The target is a GFA family protein from Alphaproteobacteria, or possibly one domain of it: MTQASKAREGQDHEGGCRCGQLRFRMTTPALFTAACHCRGCQRMSGGPYSLTVAVAADRFEVTEGETVIGGLHGADIAHFHCPHCLSWVFTRPTGMDFVNIRTPMLDDPSGFTPFLETCTKDRLEGVTTTAPHSYEAFPPMEEFGDLLATYAAGPGRTG

The starting design is an 87-residue minibinder: GKKSITFGGIDLSTLTIAQISVIIARYLQNEEKRPLFYVDFGDQSPEIKEILDKYKKLYKKAKTEEEKAELKKEMIKEIKEVIKKAQ

Predicted structure:
Amino acid sequence: MTQASKAREGQDHEGGCRCGQLRFRMTTPALFTAACHCRGCQRMSGGPYSLTVAVAADRFEVTEGETVIGGLHGADIAHFHCPHCLSWVFTRPTGMDFVNIRTPMLDDPSGFTPFLETCTKDRLEGVTTTAPHSYEAFPPMEEFGDLLATYAAGPGRTG
Amino acid sequence: GKKSITFGGIDLSTLTIAQISVIIARYLQNEEKRPLFYVDFGDQSPEIKEILDKYKKLYKKAKTEEEKAELKKEMIKEIKEVIKKAQ
Repeated sequence: MTQASKAREGQDHEGGCRCGQLRFRMTTPALFTAACHCRGCQRMSGGPYSLTVAVAADRFEVTEGETVIGGLHGADIAHFHCPHCLSWVFTRPTGMDFVNIRTPMLDDPSGFTPFLETCTKDRLEGVTTTAPHSYEAFPPMEEFGDLLATYAAGPGRTG
Repeated sequence: GKKSITFGGIDLSTLTIAQISVIIARYLQNEEKRPLFYVDFGDQSPEIKEILDKYKKLYKKAKTEEEKAELKKEMIKEIKEVIKKAQ
């Protein structure tokens, strides 16, 4: 079980924006996957929730094209979009060692289903996920470390 | 080493730097978009508490978003150094 998962670490997964001009590569393991139902994520994505796969910052690279910063942003956080089609592709919190990638922007997102879902108090009627960990707002801080450790030990980290 | 380093009640000594960054980012973004330094940090190791107190004072004096972003980067760097020494 864990030996097979470790053998798959370091695999590249590619993706890009709707029009194909902005391309990226991420390298497993992922840190977590999540669905966020908050109103902000609904508005930024235009969908029922945002979907994230997070990786260490040194495991992510833009391989083709340019980005533009959009969405609700400031000096503390930047949302990166394709300047042509405006797809929201990834997010960088300023100064942090991880990147939040929009899971649907992967060429094959199927291995990165949400492990955690947040802000279910804002969930649209009839919308569900398969996330095994579900929170009306955010996980209490004392639980969050355990969630990350559990994800890191599981098979989902490599897709 | 042997010393446990905590942030927000979480023992950071067994985590990777990337995992620690996720925890710090989540904690500092605060619930419901409250300002960075109004979040209850819970139980902190003395070294981490000293860093947070220092930057709380500096953050109150910052006048621009660029200054605030730079202070956040510096604080995170100091926290990472403390954690690396304990690991």

The site on the target includes a stretch running from Pro93 to Phe98, flanked by Ala75 and Asp76 on a loop and by Leu31 and Ala56 on strands. It extends to a largely hydrophobic surface around Phe138, Met141 and Leu148. All the structures here, and every gain, loss or tie, are estimates from computation rather than measurements. Each trial changes the incumbent, the best binder design so far. At first that is the starting design, which cannot be placed on the target with confidence.

Trial 1 makes the change K72I, and the predicted binding call is a gain. The binder now settles into a defined position, with Ile72 on its third helix resting against the target's Ala75, Asp76 and Thr94. A compact, nonpolar side chain is probably easier to bury there than a charged, flexible lysine. This variant becomes the incumbent.

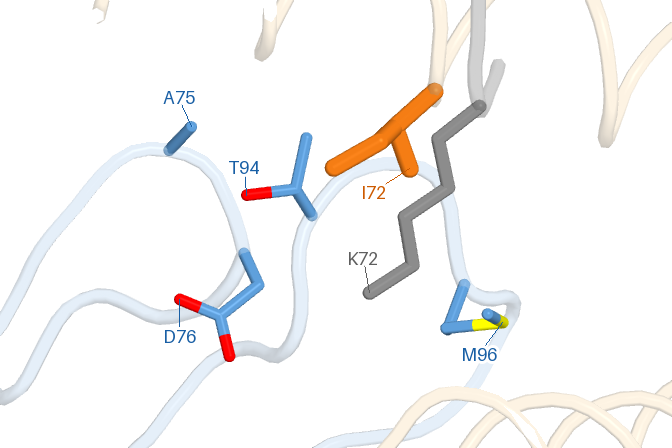
K72I beside the target's Ala75, Asp76, Thr94 and Met96, with the old side chain gray, the new one orange and target residues blue. Here and below, any dashes link polar atoms that lie close in one sampled model; the discussion ignores those that don't recur across predictions.

Trial 2 tries I76Q, and of the two designs, the incumbent is predicted to be the far better binder. The binder's Ile76, one helical turn beyond Ile72, lies against the target's Gly95 and Met96. With glutamine, no reliable binding arrangement emerges, plausibly because a polar amide is a poor partner for methionine.

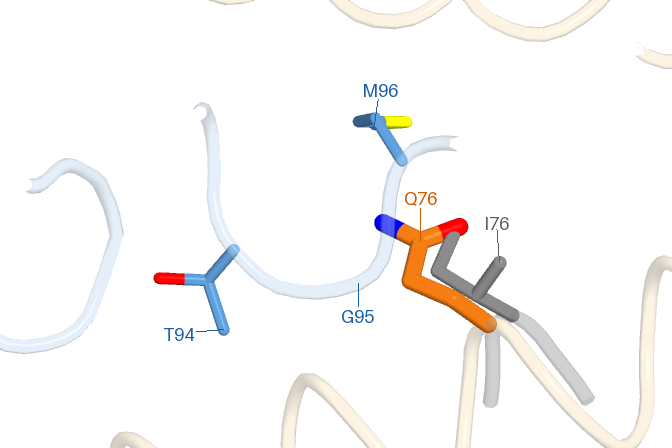
I76Q with the target's Thr94, Gly95 and Met96.

Introduced in trial 3, Q19E produces a large loss in predicted binding. Gln19, on the binder's first helix, only grazes the target's Leu31, Leu148, Ala149 and Ala152, yet the glutamate variant cannot be docked convincingly. A charge may be unwelcome beside these nonpolar residues, though such light contact hardly explains so large a drop.

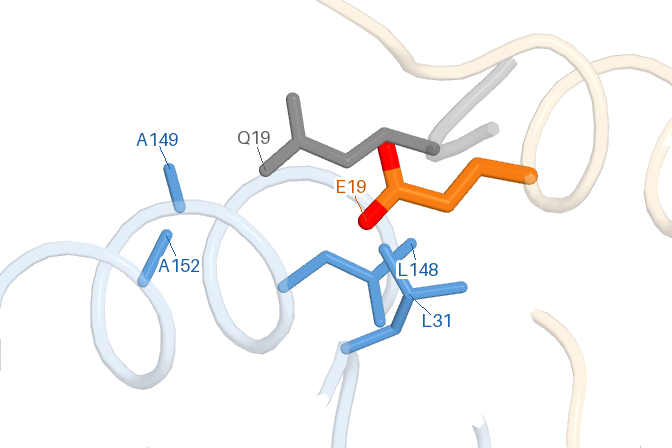
Q19E, overlaid on the earlier design's pose, near the target's Leu31, Leu148, Ala149 and Ala152.

Trial 4 combines A25S and E65D, and the interface is predicted to bind better. Ser25 on the first helix sits against the target's Met96 and Phe98, as alanine did. On the third helix, Glu65 had a hydrogen bond to the backbone of target Ala75, whereas Asp65 just brushes Gly74 and Ala75. The binder's Ile23 also loses touch with target Met141. These contacts do not account for the gain, but both changes carry forward.

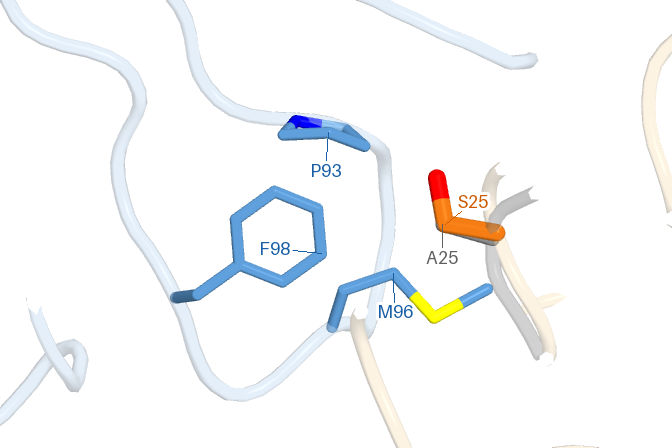
A25S with the target's Pro93, Met96 and Phe98.

In trial 5, F7L with S25A keeps predicted binding about steady. Neither phenylalanine nor leucine at binder loop position 7 holds a lasting contact. Ala25 meets the same target residues as serine, Met96 and Phe98, and the binder's Ile24 now reaches Met96 too. Either small side chain seems to fit at position 25, and the incumbent stays.

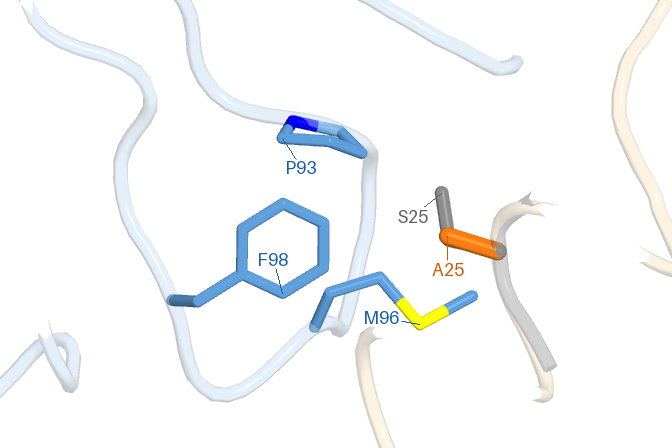
S25A with the target's Pro93, Met96 and Phe98.

Trial 6 pairs A18F with S25E, and the computed call is a large loss. In the incumbent's first helix, Ala18 nestles against the target's Leu31 and Ala56, and Ser25 against Met96 and Phe98. The variant has no dependable placement. A phenyl ring may crowd the first spot, or a carboxylate may be costly to bury in the second, so neither change can be singled out.

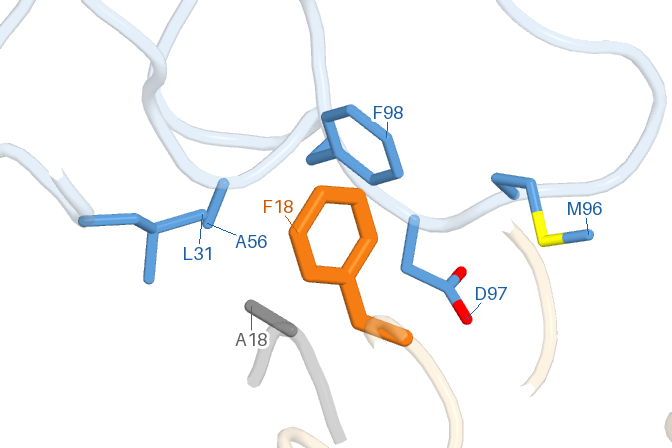
A18F, overlaid on the earlier design's pose, among the target's Leu31, Ala56, Met96, Asp97 and Phe98.

Trial 7 sets I17Y plus Q29N against the incumbent, and the incumbent is the better predicted binder. Both changes are on the first helix. Ile17 leans on the target's Asp97, which tyrosine only skims. Gln29 lies against target Asp76 and hydrogen-bonds to its backbone, while the shorter asparagine merely grazes Phe138. The binder's Ser21 also loses its hydrogen bond to the Asp97 side chain. Any of these losses could contribute.

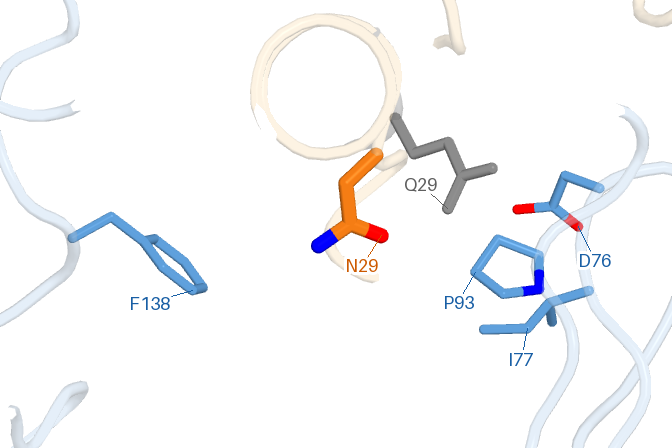
Q29N with the target's Asp76, Ile77, Pro93 and Phe138.

Introduced together in trial 8, Y27R and I72E cause a steep fall in predicted binding. Tyr27 on the first helix had covered the target's Met141, and Ile72 had met Ala75, Asp76 and Thr94. Both become charged, and the model no longer finds a trustworthy complex. Glu72 could be repelled by target Asp76, but Arg27 may share the blame.

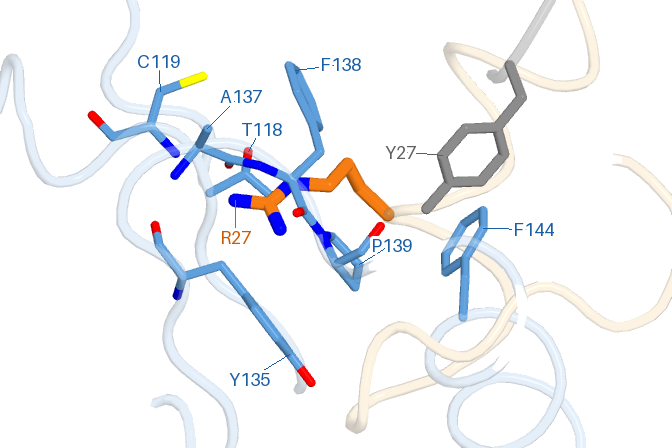
Y27R, overlaid on the earlier design's pose, near target residues including Cys119, Ala137, Phe138 and Phe144.

For trial 9's variant, I10V with Q19K, the interface is predicted to bind far worse. Ile10, on a binder loop, touches the target's Met141, and Gln19 skirts Leu31, Leu148 and Ala152. The variant's position is left uncertain. Valine may be too short, although poor results with both glutamate and lysine at position 19 suggest that charge of either sign is a liability there.

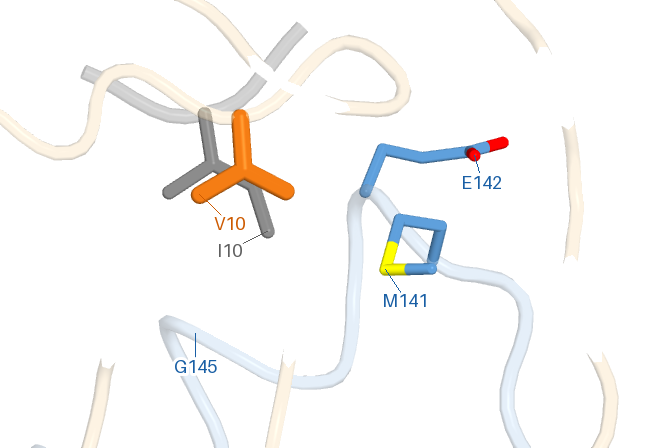
I10V with the target's Met141, Glu142 and Gly145.

In trial 10, S21D sharply lowers predicted binding. Ser21, midway along the first helix, tucks against the target's Met96, Asp97 and Phe98, with hydrogen bonds to both the backbone and the side chain of Asp97. Aspartate would bring a second negative charge into that tight space, which may be why no credible pose survives.

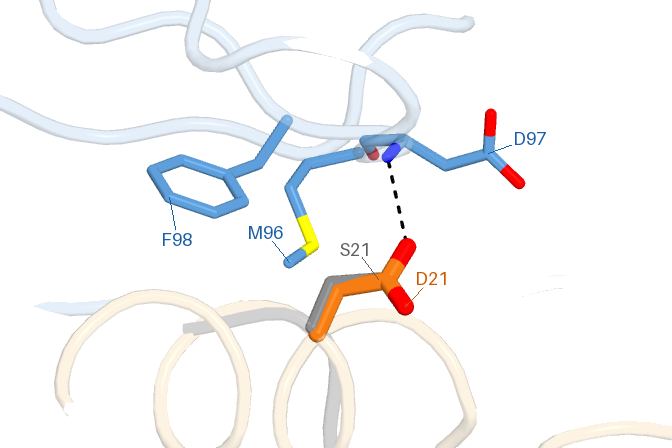
S21D with the target's Met96, Asp97 and Phe98.

Trial 11 makes L36E, and the predicted call is a gain. Leu36, on a binder loop, lay against the target's Asp76, while glutamate keeps no regular contact. Meanwhile the binder's Ile23 and Phe41 take up contact with target Met141, and Tyr27 lets go. The benefit may come from this rearrangement rather than from any bond the glutamate makes. The variant takes over as incumbent.

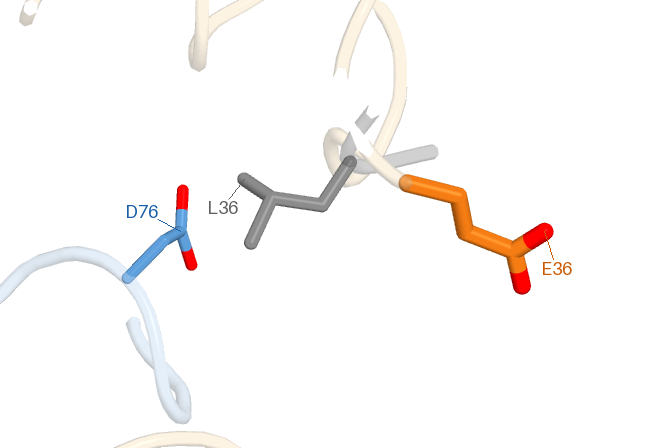
L36E with the target's Asp76.

Trial 12 tries S21D on this new background, and the incumbent is predicted to bind far better. Ser21 still has the same hydrogen bonds to target Asp97, and aspartate again leaves the binder without a settled position. The apparent mismatch persists with Glu36 in place.

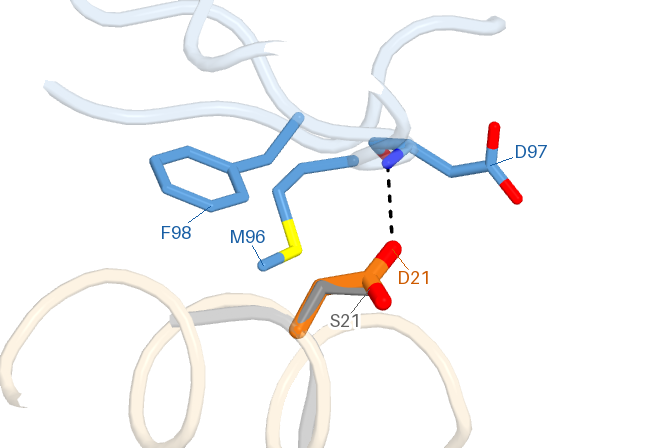
S21D beside the target's Met96, Asp97 and Phe98.

Introduced in trial 13, I24L and D65L produce essentially no net change in predicted binding. Leu24 keeps isoleucine's contact with target Met96, and Leu65 rests on Ala75 as aspartate did. The binder's Tyr59 gains a hydrogen bond to target Asp76, but Ser21 loses its bond to the Asp97 side chain, and Ile72 shifts from Asp76 and Thr94 to Gly95. These trades may cancel, and neither change is kept.

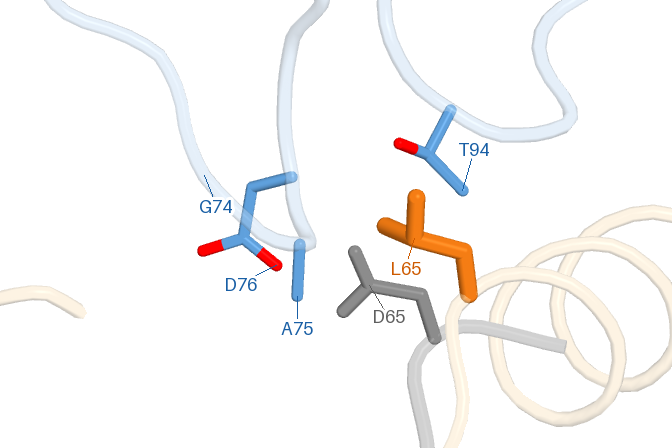
D65L, with the old binder overlaid on the new pose, near the target's Gly74, Ala75, Asp76 and Thr94.

For the I48L variant in trial 14, the interface is predicted to bind better. Position 48 is on the binder's second helix, and neither side chain keeps contact with the target, so contacts offer no explanation. Leucine generally favors helices and might steady the binder's fold. The change joins the incumbent.

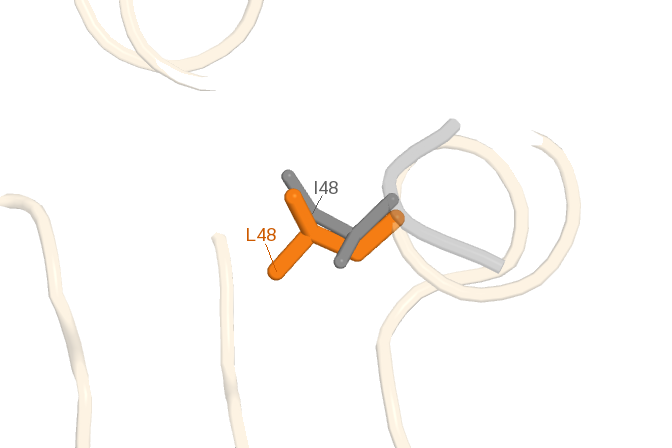
I48L, with no target residue close enough to be drawn.

In trial 15, F41L greatly lowers predicted binding. Phe41, on a binder loop, presses against the target's Met141, and leucine fails to hold that contact. Aromatic rings pair well with methionine's sulfur, and the smaller leucine probably lacks the reach and surface to substitute.

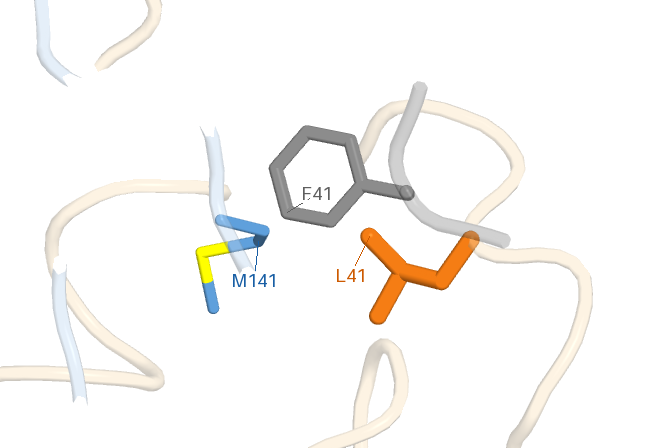
F41L with the target's Met141.

Trial 16 combines S25N and D65S, and the computed call is a gain. Asn25 keeps the target's Met96 and Phe98 and extends to Pro93, while Ser65 stays on Ala75. The binder's Gln29 now lies against target Asp76, Tyr59 hydrogen-bonds to it, and Asp40 forms a backbone-to-backbone hydrogen bond with Met141. In exchange, Ser21 gives up its bond to the Asp97 side chain, Val22 leaves target Leu148, and Ile72 leaves Asp76. Fuller packing or less negative charge near Asp76 could each help, and both changes are kept.

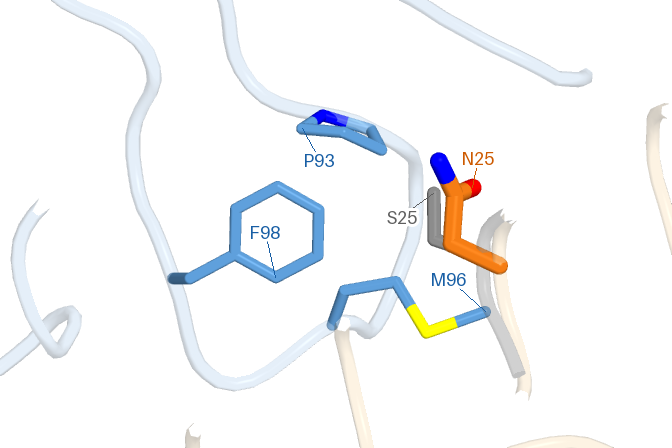
S25N with the target's Pro93, Met96 and Phe98.

Trial 17 tries S21W, and the incumbent is by far the better predicted binder. Ser21 still fits against the target's Met96, Asp97 and Phe98 and bonds to the Asp97 backbone. With tryptophan, no convincing complex forms. Taken with the aspartate results, this suggests a space suited to something small and uncharged.

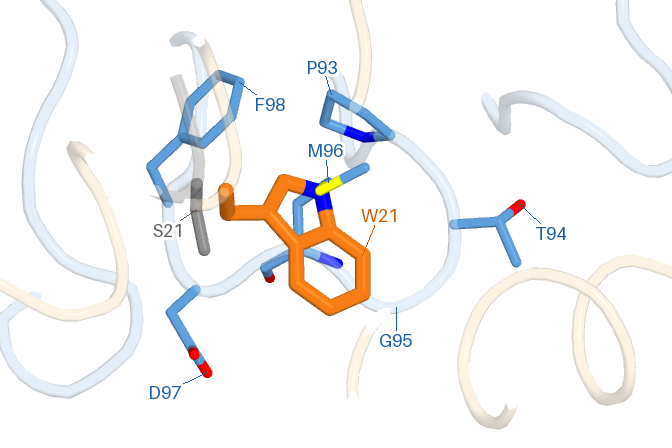
S21W, overlaid on the earlier design's pose, against the target's Pro93 to Phe98.

The best design overall comes from trial 16 and carries A25N, L36E, I48L, E65S and K72I relative to the start. It is predicted to bind far better than the starting design, with a confidently modelled interface.

Its sequence is: GKKSITFGGIDLSTLTIAQISVIINRYLQNEEKRPEFYVDFGDQSPELKEILDKYKKLYKKAKTSEEKAELIKEMIKEIKEVIKKAQ

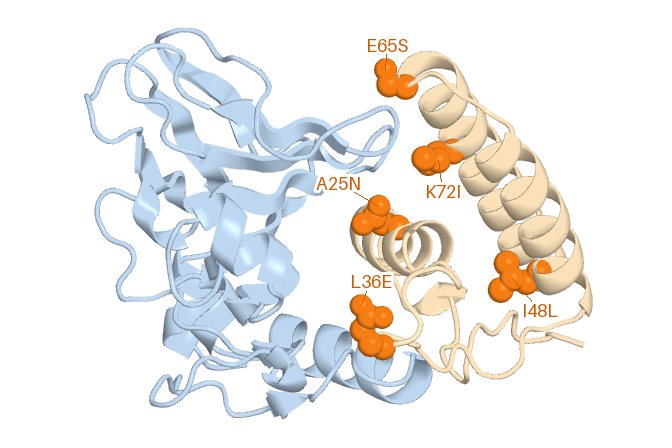
The final complex, with the target pale blue, the binder pale orange and side chains that differ from the start as orange spheres.

Against this target, the predictions favor a helix laid along Met96, Asp97 and Phe98. Binder position 21 does best as a small serine that can hydrogen-bond to the Asp97 backbone. Position 25 accommodates alanine, serine or asparagine, and the best design retains Ile17, Ala18 and a neutral Gln19.

The target's Met141 draws a hydrophobic cluster of binder residues, Phe7, Ile10, Ile23 and Phe41, with the clearest evidence for the aromatic ring at 41. Backbone hydrogen bonds from the binder's Gly8 and Asp40 to target Glu142 and Met141 add to it. Around the target's Gly95 and Met96, isoleucines at binder positions 72 and 76 are favored, although the latter is not among the final contacts. Target Asp76 takes polar partners, including a hydrogen bond from the binder's Tyr59 and a salt bridge from Lys68.

The predictions argue against charge at binder position 19, an acid or a bulky ring at 21, leucine at 41, lysine at 72 and glutamine at 76. Bulk at 18, an acid at 25 or 72, and a shorter side chain at 10 or 29 are also suspect, but each was tried only alongside another change.